Tuning a minibinder against a surface-adhesin protein E-like domain

Our target is a surface-adhesin protein E-like domain-containing protein from Comamonadaceae.

Target sequence: MLRVSLFLALALSGSAAMADWIKVAEASEGKVSHYIDPATLRRMGSLMQVVTLTDYQQAQAISETQRFMSVKMQDEFNCATRSGRHLSLVALAGNMGTGSIVASESAAAPERAIVAGTADEEMWKHVCGEK

Starting minibinder: MLSEEEKEEEEKEKELEKQVKELKKRFFNEVKDEDDKEIYEDIFKKYALFLYADLAYLGPSGDPEEIVQEYVDFMVKLVKEYKEKKKKQ

The two are predicted to dock like this:
């Protein structure tokens, strides 16, 4: 009874199960794009958690040594109060969540109201189902 | 001519850096006491990255000043909570 080969074959097949990013918003004429991974949506009452990705055409720098092209976040949207916050963040050297990790944080950011005319309003509407 | 557009992009990048520098200035002005500078710097580094991410969402109606101040207030609150916990030990 050799089940080890089956597990290995499944792992190789799983390489095609990468995130299916859905673009939800853009800024700066497409130079900044915002995506969600709908497979990560998790409902907890009026709260919706989801993995988001922000992708930059141009490398971003906070310091001389910290440059990144994309940021993945665990986000939490409150569909009842129209607010949101970031629960964690990973900045990556490559586009679309690829490359080495440049920085990561797991402390939650402050909850903020969703402001009209912003990309996070588009994100909130998509996640919460508002028009 | 093409350098004009490249300069505009560099100025936008400098504007984002300006907001992170403003966060630093305001936060450390609020927490001037000499207690645990290392803790205060750790708080700043942590939330500067989140501020940068939030600034990426701004459209025409967003106000970077309001976002920066929200982060300052939150980080000062964390310092106050840290100090209260330290006193109870």
């Amino acid at each position: 009874m050799l089940r080890v080969s089956l597990f290995l074959a499944l792992a190789l097949s799983g390489s095609a199960a990468m995130a299916d990013w859905i673009k939800v918003a853009e800024a700066s004429e497409g130079k900044v794009s915002h995506y969600i991974d709908p497979a990560t949506l998790r409902r907890m009452g009026s709260l919706m958690q989801v993995v988001t990705l922000t992708d930059y055409q141009q490398a971003q720098a906070i310091s001389e040594t910290q440059r990144f092209m994309s940021v993945k976040m665990q986000d939490e949207f409150n569909c009842a109060t129209r607010s949101g916050r970031h629960l964690s963040l990973v900045a990556l050297a490559g586009n679309m969540g690829t490359g080495s990790i440049v920085a990561s944080e797991s402390a939650a950011a402050p909850e903020r109201a969703i402001v009209a005319g912003t990309a996070d309003e588009e994100m909130w509407k998509h996640v919460c189902g508002e028009k | 001519m093409l350098s004009e557009e490249e300069k505009e992009e560099e100025e936008k990048e400098k504007e984002l850096e300006k907001q992170v520098k403003e966060l630093k200035k305001r936060f450390f002005n609020e927490v001037k006491d000499e207690d645990d500078k290392e803790i205060y710097e750790d708080i700043f580094k942590k939330y500067a990255l989140f501020l940068y991410a939030d600034l990426a969402y701004l459209g025409p109606s967003g106000d970077p000043e309001e976002i920066v101040q929200e982060y300052v207030d939150f980080m000062v609150k964390l310092v106050k909570e840290y100090k209260e916990k330290k006193k109870k030990q």

Every structure and binding effect we will see comes from computation, and none has been measured.

We begin with F50L. Phe50, on the binder's second helix, lies against the target's His86, Ser88, Leu89, Glu105, Ala107 and Ala109. Against the starting design, F50L likely loses on binding. Leucine reaches only Leu89 and Ala109, and a few contacts elsewhere go too. It seems that this patch needs a broad ring to cover it.

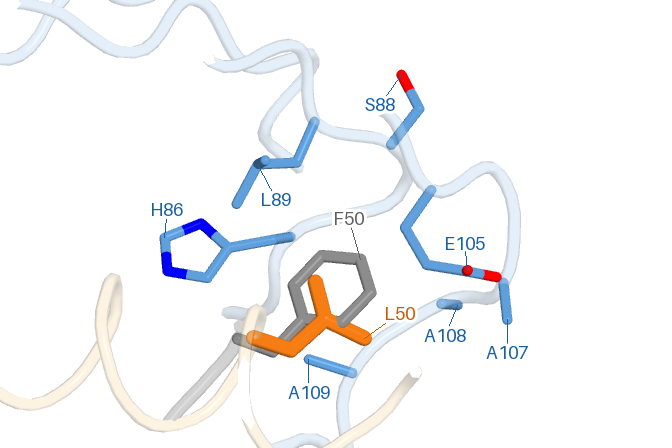
F50L beside the target's His86, Leu89 and Ala109, with the old side chain in gray, the new one in orange and target residues in blue. Here and below, any dashes link polar atoms that lie close in one sampled model; some don't hold up in repeat predictions, and the text doesn't count them.

Now take E70W, on the third helix, where the binder's Glu70 leans on the target's Arg112 and forms a salt bridge with it. This variant's interaction is predicted to lose strength against the starting design. No reliable bound arrangement emerges, so we can only guess that tryptophan is too bulky here.

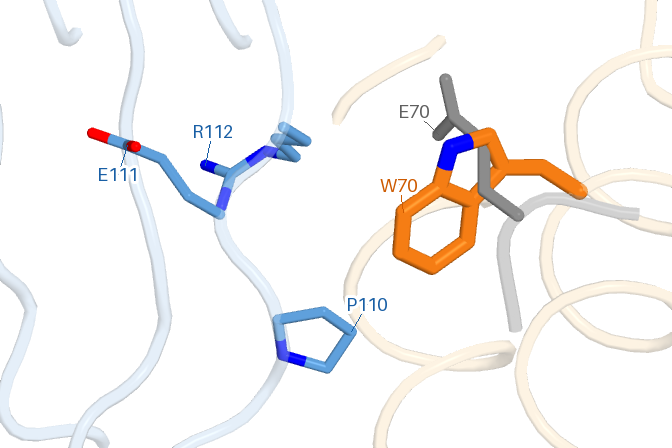
E70W with the target's Pro110, Glu111 and Arg112.

Next come Y52I and Y57H together, both on the second helix. The binder's Tyr52 hydrogen-bonds to the target's Gln60 and touches Ile62 and Phe68. Tyr57 sits against the target's His34, Met73, His86, Ala119 and Asp120, with a backbone hydrogen bond to Ala119. When both swaps are applied, contact with the target should stay about as strong. Ile52 only grazes Phe68, while His57 keeps His34 and the backbone bond and adds a hydrogen bond to Asp120. Each swap may be harmless, or they may cancel. Neither is kept.

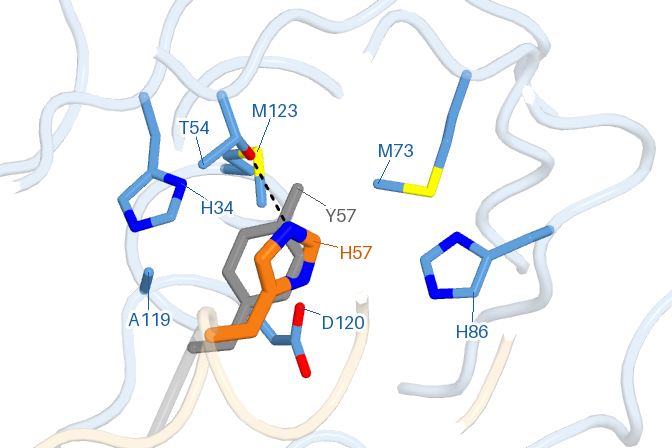
Y57H among the target's His34, Met73, His86, Ala119 and Asp120.

Consider Y47N. The binder's Tyr47, also on the second helix, hydrogen-bonds to the backbone of the target's Ala108 and rests on Ala109 and Pro110. Against the starting design, Y47N likely loses on binding, and by a wide margin. The complex has no dependable structure. Asparagine can make hydrogen bonds, but it probably lacks the reach and the flat face to meet this target loop.

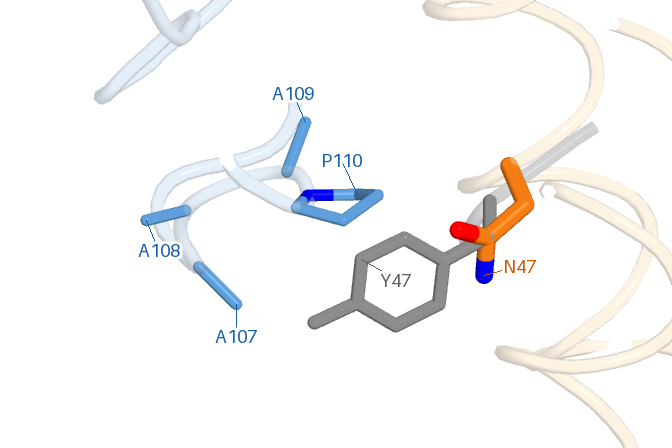
Y47N next to the target's loop from Ala107 to Pro110.

With F50R we return to the binder's phenylalanine that spans the target's His86, Leu89 and their neighbors. The modelled interaction loses a great deal of strength, and the binder cannot be placed with confidence. Arginine is large, and the target's Glu105 is nearby, but a flexible, charged chain is probably a poor substitute for a nonpolar ring.

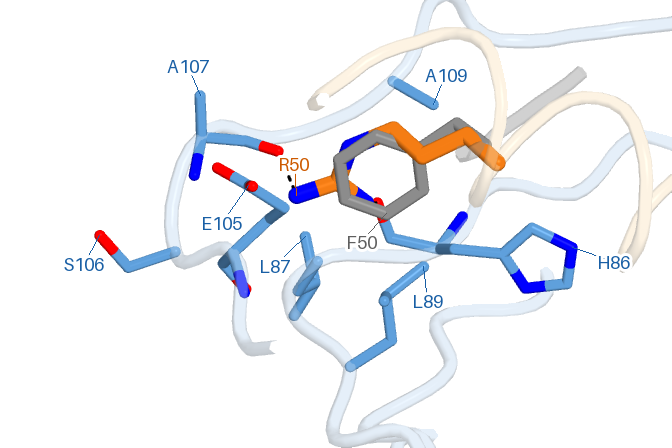
F50R with the target's His86, Leu89, Glu105 and Ala109.

Now we pair F50D with F74L. The binder's Phe50 covers that same patch, and Phe74, on the third helix, rests on the target's Pro110. With these swaps, contact with the target should weaken sharply. Again there is no trustworthy placement. Aspartate would bring a negative charge near the target's Glu105, and leucine removes a ring from the proline, but we cannot divide the blame.

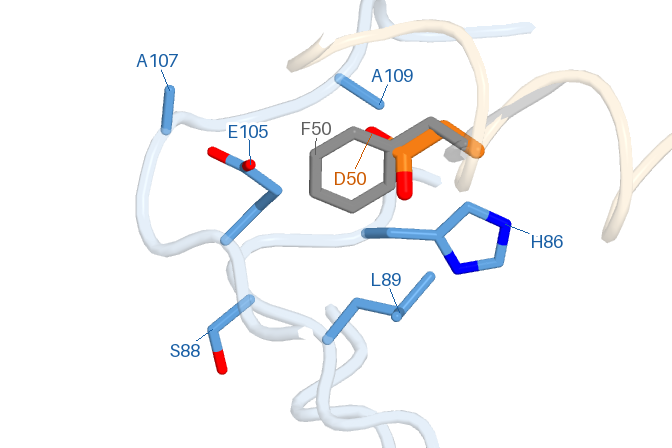
F50D, laid onto the earlier design's pose, near the target's His86, Leu89 and Glu105.

Our next variant is Y52R, replacing the binder's tyrosine that touches the target's Gln60, Ile62 and Phe68. Against the starting design, Y52R likely wins on binding. Arginine gives up those contacts and hydrogen-bonds to the backbone of the target's Ala61. Further along, the binder's Ala53 meets the target's His86, and Tyr57 gains hydrogen bonds to the target's Thr52 and Asp75, while some other contacts lapse. The benefit may come from a small reseating of the helix. This becomes the best design so far, and we build on it.

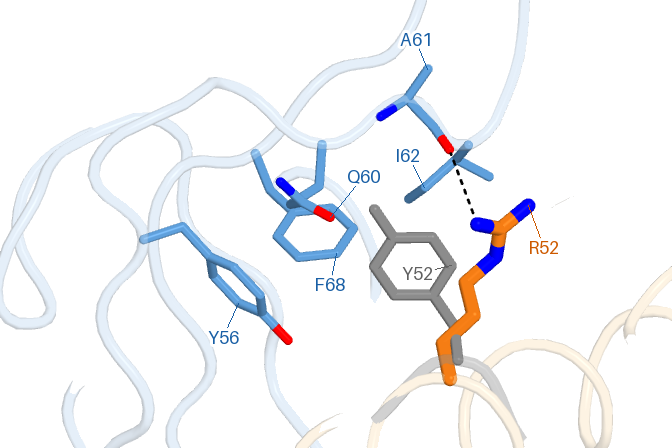
Y52R by the target's Gln60, Ala61, Ile62 and Phe68.

On that background comes F50I. The binder's Phe50 still stretches from the target's His86 across to Ala109. The predicted interaction is far weaker than that of the best design so far, with no convincing docked structure. Isoleucine is hydrophobic, so that property alone appears insufficient. Together with the other replacements, this points to a need for phenylalanine's size and shape.

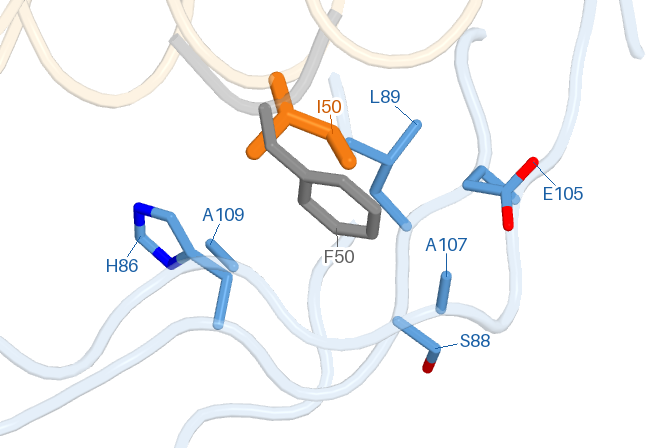
F50I facing the target's His86, Ser88, Leu89 and Ala109.

What about F74M? The only target partner of the binder's Phe74 is Pro110. When F74M is applied, contact with the target should weaken greatly. The prediction settles on no clear binding mode. Aromatic rings stack well on proline, and a flexible methionine may not reproduce that fit, or may support the binder's own helices less well.

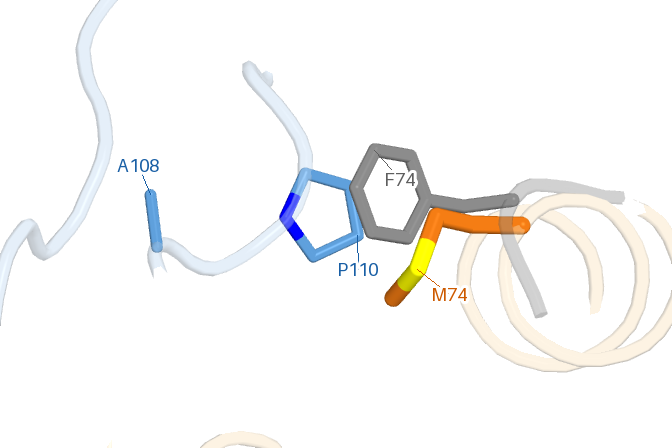
F74M near the target's Ala108 and Pro110.

One helical turn away we have Y71T, and the binder's Tyr71 also leans on the target's Pro110. Against the best design so far, Y71T likely loses heavily on binding. Here too the bound structure is uncertain. Threonine keeps a hydroxyl, but it is short and less comfortable in a helix, so it probably leaves the proline poorly covered.

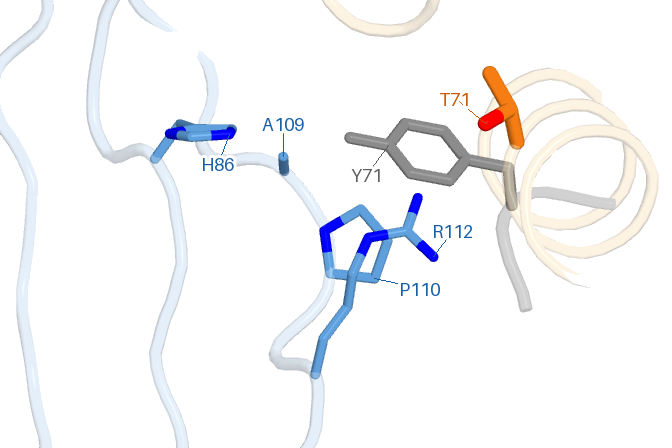
Y71T with the target's His86, Ala109, Pro110 and Arg112.

Let us turn to D54Q. The binder's Asp54, on the second helix, hydrogen-bonds to the target's His86 and makes a salt bridge with Arg112. The variant's interaction is expected to lose strength against the best design so far. Glutamine hydrogen-bonds to His86, Arg112 and Asp120, but the salt bridge is gone, as is the bond from the binder's Tyr57 to the target's Thr52. A short, charged side chain seems to be worth more here than extra neutral hydrogen bonds.

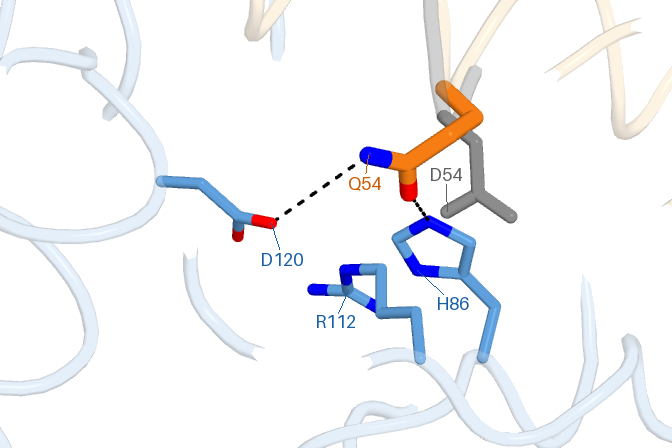
D54Q among the target's His86, Arg112 and Asp120.

Over on the first helix is E9I. The binder's Glu9 began with a salt bridge to the target's Lys31, but by now it only touches Gln58. With E9I, contact with the target should weaken. Isoleucine still touches Gln58, and the second helix even picks up contacts, so the contacts do not explain the loss.

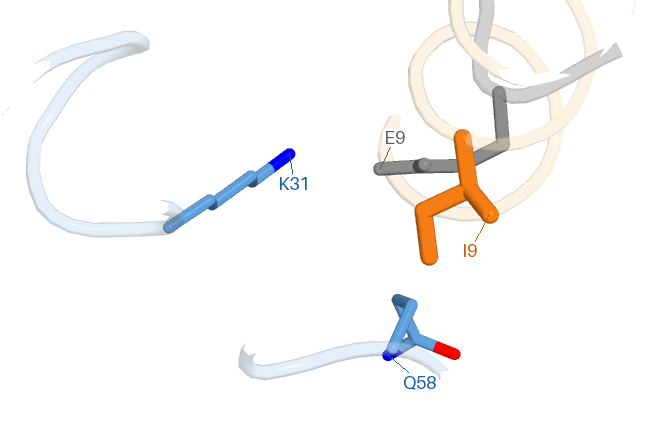
E9I beside the target's Lys31 and Gln58.

Next is Y57K. The binder's Tyr57 now nestles among the target's His34, Met73, His86, Arg112, Asp120 and Met123, and hydrogen-bonds to Thr52 and Asp75. Against the best design so far, Y57K likely ties on binding. Lysine runs along His34, Ala119 and Met123 and forms salt bridges with Asp75 and Asp120. Those may make up for the missing ring, although the binder's Asp54 also ends up near the like charge of the target's Asp120. We keep tyrosine.

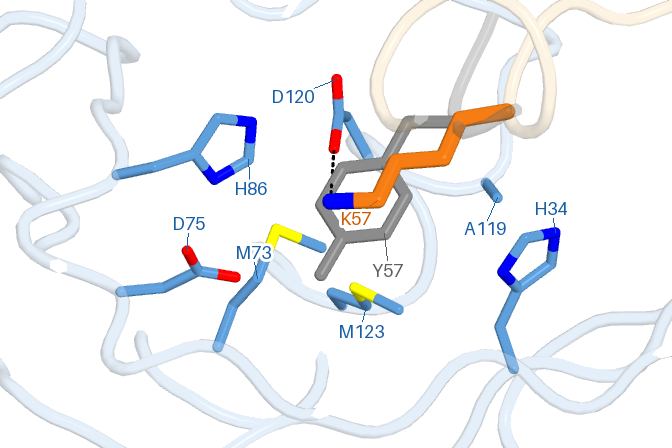
Y57K with the target's His34, Asp75, Asp120 and Met123.

Then comes E9Y, again replacing the binder's glutamate that touches the target's Gln58. In the prediction, this interaction gains strength over the best design so far. Yet tyrosine has no consistent target contact in this variant, and the binder's Leu49 loses touch with the target's Glu105, so the contacts offer no reason for the gain. We carry E9Y forward with Y52R.

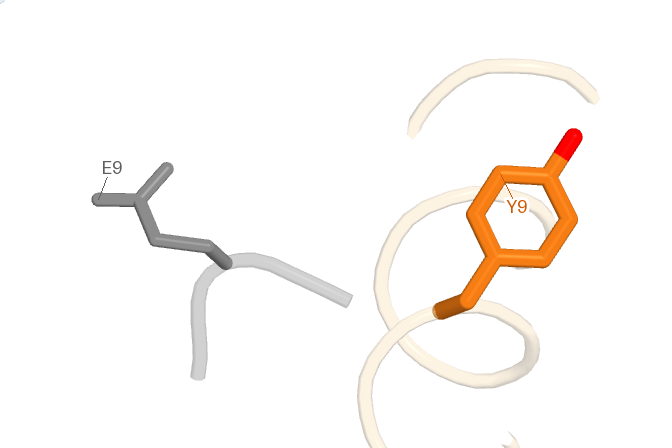
E9Y, with the old binder laid onto the new pose and no target residue near enough to draw.

L58I moves a single methyl branch. The binder's Leu58, on the second helix, rests on the target's Val115. When L58I is applied, contact with the target should weaken severely. Isoleucine leaves Val115 and only brushes Thr118. Branching close to the backbone may spoil the local fit or disturb the neighboring Tyr57 of the binder.

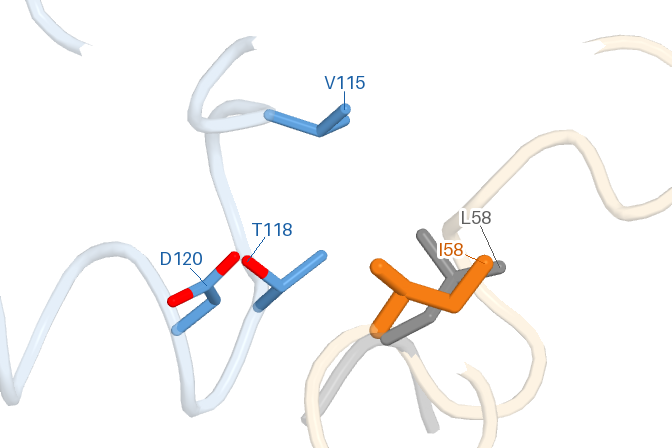
L58I near the target's Val115, Thr118 and Asp120.

Now Y47Q, where the binder's tyrosine bonds to the backbone of the target's Ala108 and lies on Pro110. Against the best design so far, Y47Q likely loses on binding by a long way, and no credible complex emerges. Glutamine is longer than asparagine and still does not stand in for tyrosine, which suggests that this loop wants the ring as well as a hydrogen bond.

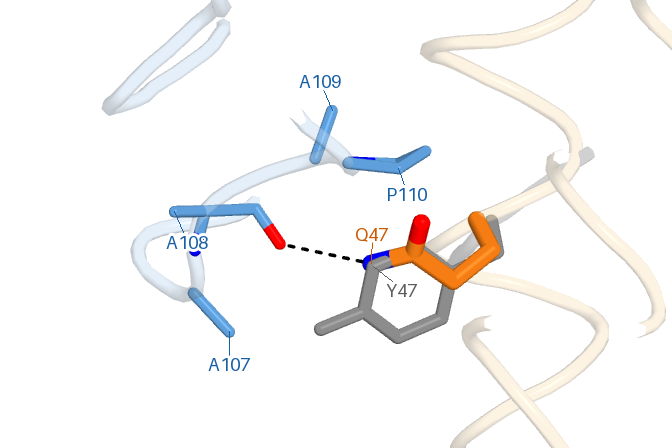
Y47Q alongside the target's Ala107, Ala108, Ala109 and Pro110.

Back on the first helix we have E13Q. The binder's Glu13 has no lasting contact with the target. The computed interaction loses strength against the best design so far. Glutamine actually adds a hydrogen bond to the target's Gln60, so the contacts leave this result unexplained. A new hydrogen bond need not mean a better design.

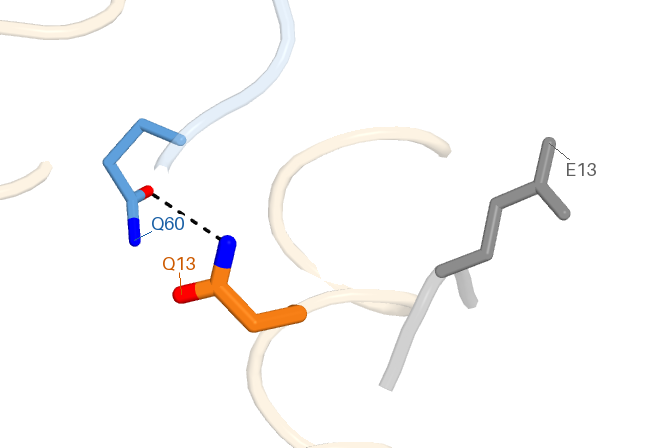
E13Q near the target's Gln60, with the old binder laid onto the new pose.

Here are S61N and E70I together. The binder's Ser61, in a loop, has no regular target partner, and Glu70 by now only skims the target's Pro110, Glu111 and Arg112. With both applied, contact with the target should strengthen. Asn61 stays clear of the target, while Ile70 settles on Pro110. The binder's Ile67 also meets the target's Arg112, and Asp54 presses against the target's His86. A compact hydrophobe may fit where tryptophan did not, though neither swap was tried alone. Both join the best design so far.

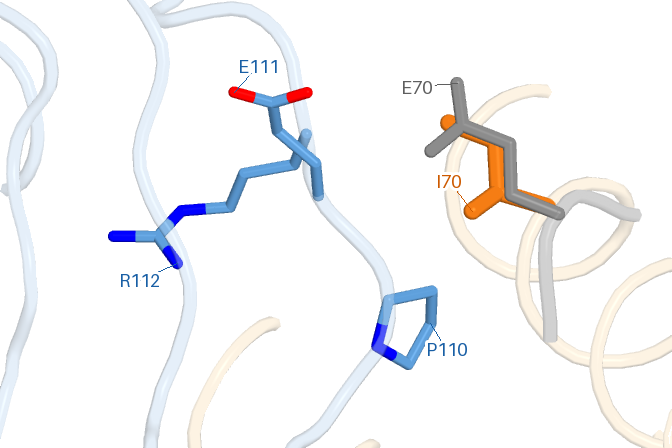
E70I with the target's Pro110, Glu111 and Arg112.

Now take A53I with Y57F. The binder's Ala53 sits against the target's Met73 and His86, and the hydroxyl of Tyr57 is placed to bond with the target's Thr52 and Asp75. Against the best design so far, the pair likely loses badly on binding. Ile53 trades His86 for the target's Val71, and Phe57 stays by His34 and Met73 without those hydrogen bonds. The binder's Leu58 and Ile67 lose contacts as well. Crowding at 53, the missing hydroxyl at 57, or both could be responsible.

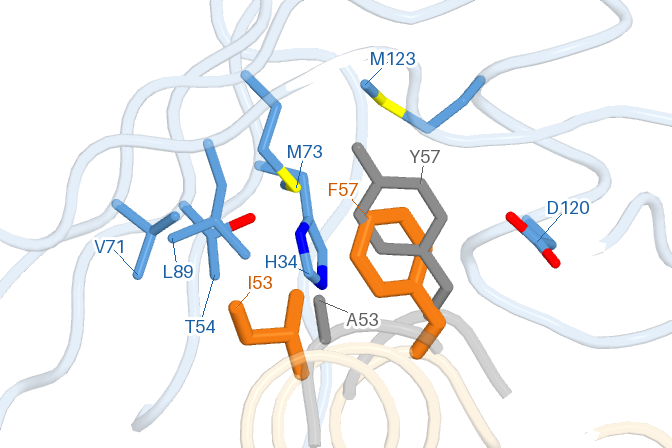
Y57F and A53I among the target's His34, Val71, Met73 and Asp120.

That leaves the design carrying E9Y, Y52R, S61N and E70I as the best overall. It is predicted to bind far better than the start, with a confidently modelled interface.

Final sequence: MLSEEEKEYEEKEKELEKQVKELKKRFFNEVKDEDDKEIYEDIFKKYALFLRADLAYLGPNGDPEEIVQIYVDFMVKLVKEYKEKKKKQ

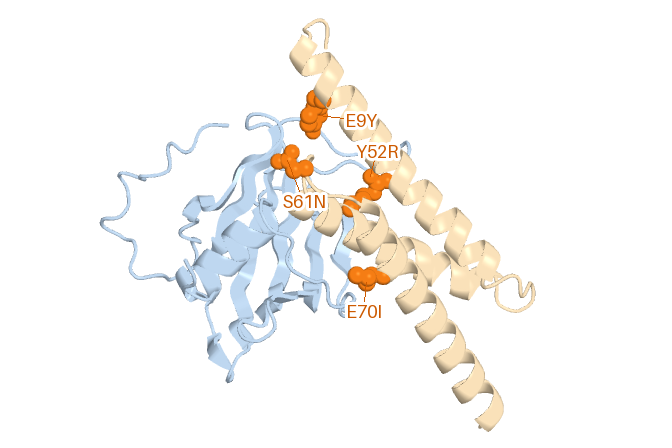
The final complex, with the target in pale blue, the binder in pale orange and the side chains changed from the start as orange spheres.

So what does this target want? The predictions favor an interface carried by the binder's second and third helices. They favor phenylalanine at 50, spread over the target's His86, Leu89 and their neighbors, and aromatic rings at 47, 71 and 74 around the target's Pro110, with Tyr47 also bonding to the backbone of Ala108. Isoleucine at 70 joins that cluster, though its benefit was seen only together with Asn61.

They also favor aspartate at binder position 54, facing the target's His86 and Arg112, and leucine at 58, against the target's Val115. Position 57 is more tolerant, and appears to suit a side chain with a polar end that can reach the target's Asp75 or Asp120: tyrosine, lysine or perhaps histidine. Arginine at 52 and tyrosine at 9 are favored for less certain reasons. In the final model, Arg52 has no steady target contact, while Tyr9 lies against the target's Ser28, Lys31 and Gln58.

What the predictions discourage is replacing the rings at binder positions 47, 50, 71 and 74, neutralizing Asp54 or Glu13, putting isoleucine at 9 or 58 or tryptophan at 70, and enlarging Ala53 while removing the hydroxyl of Tyr57.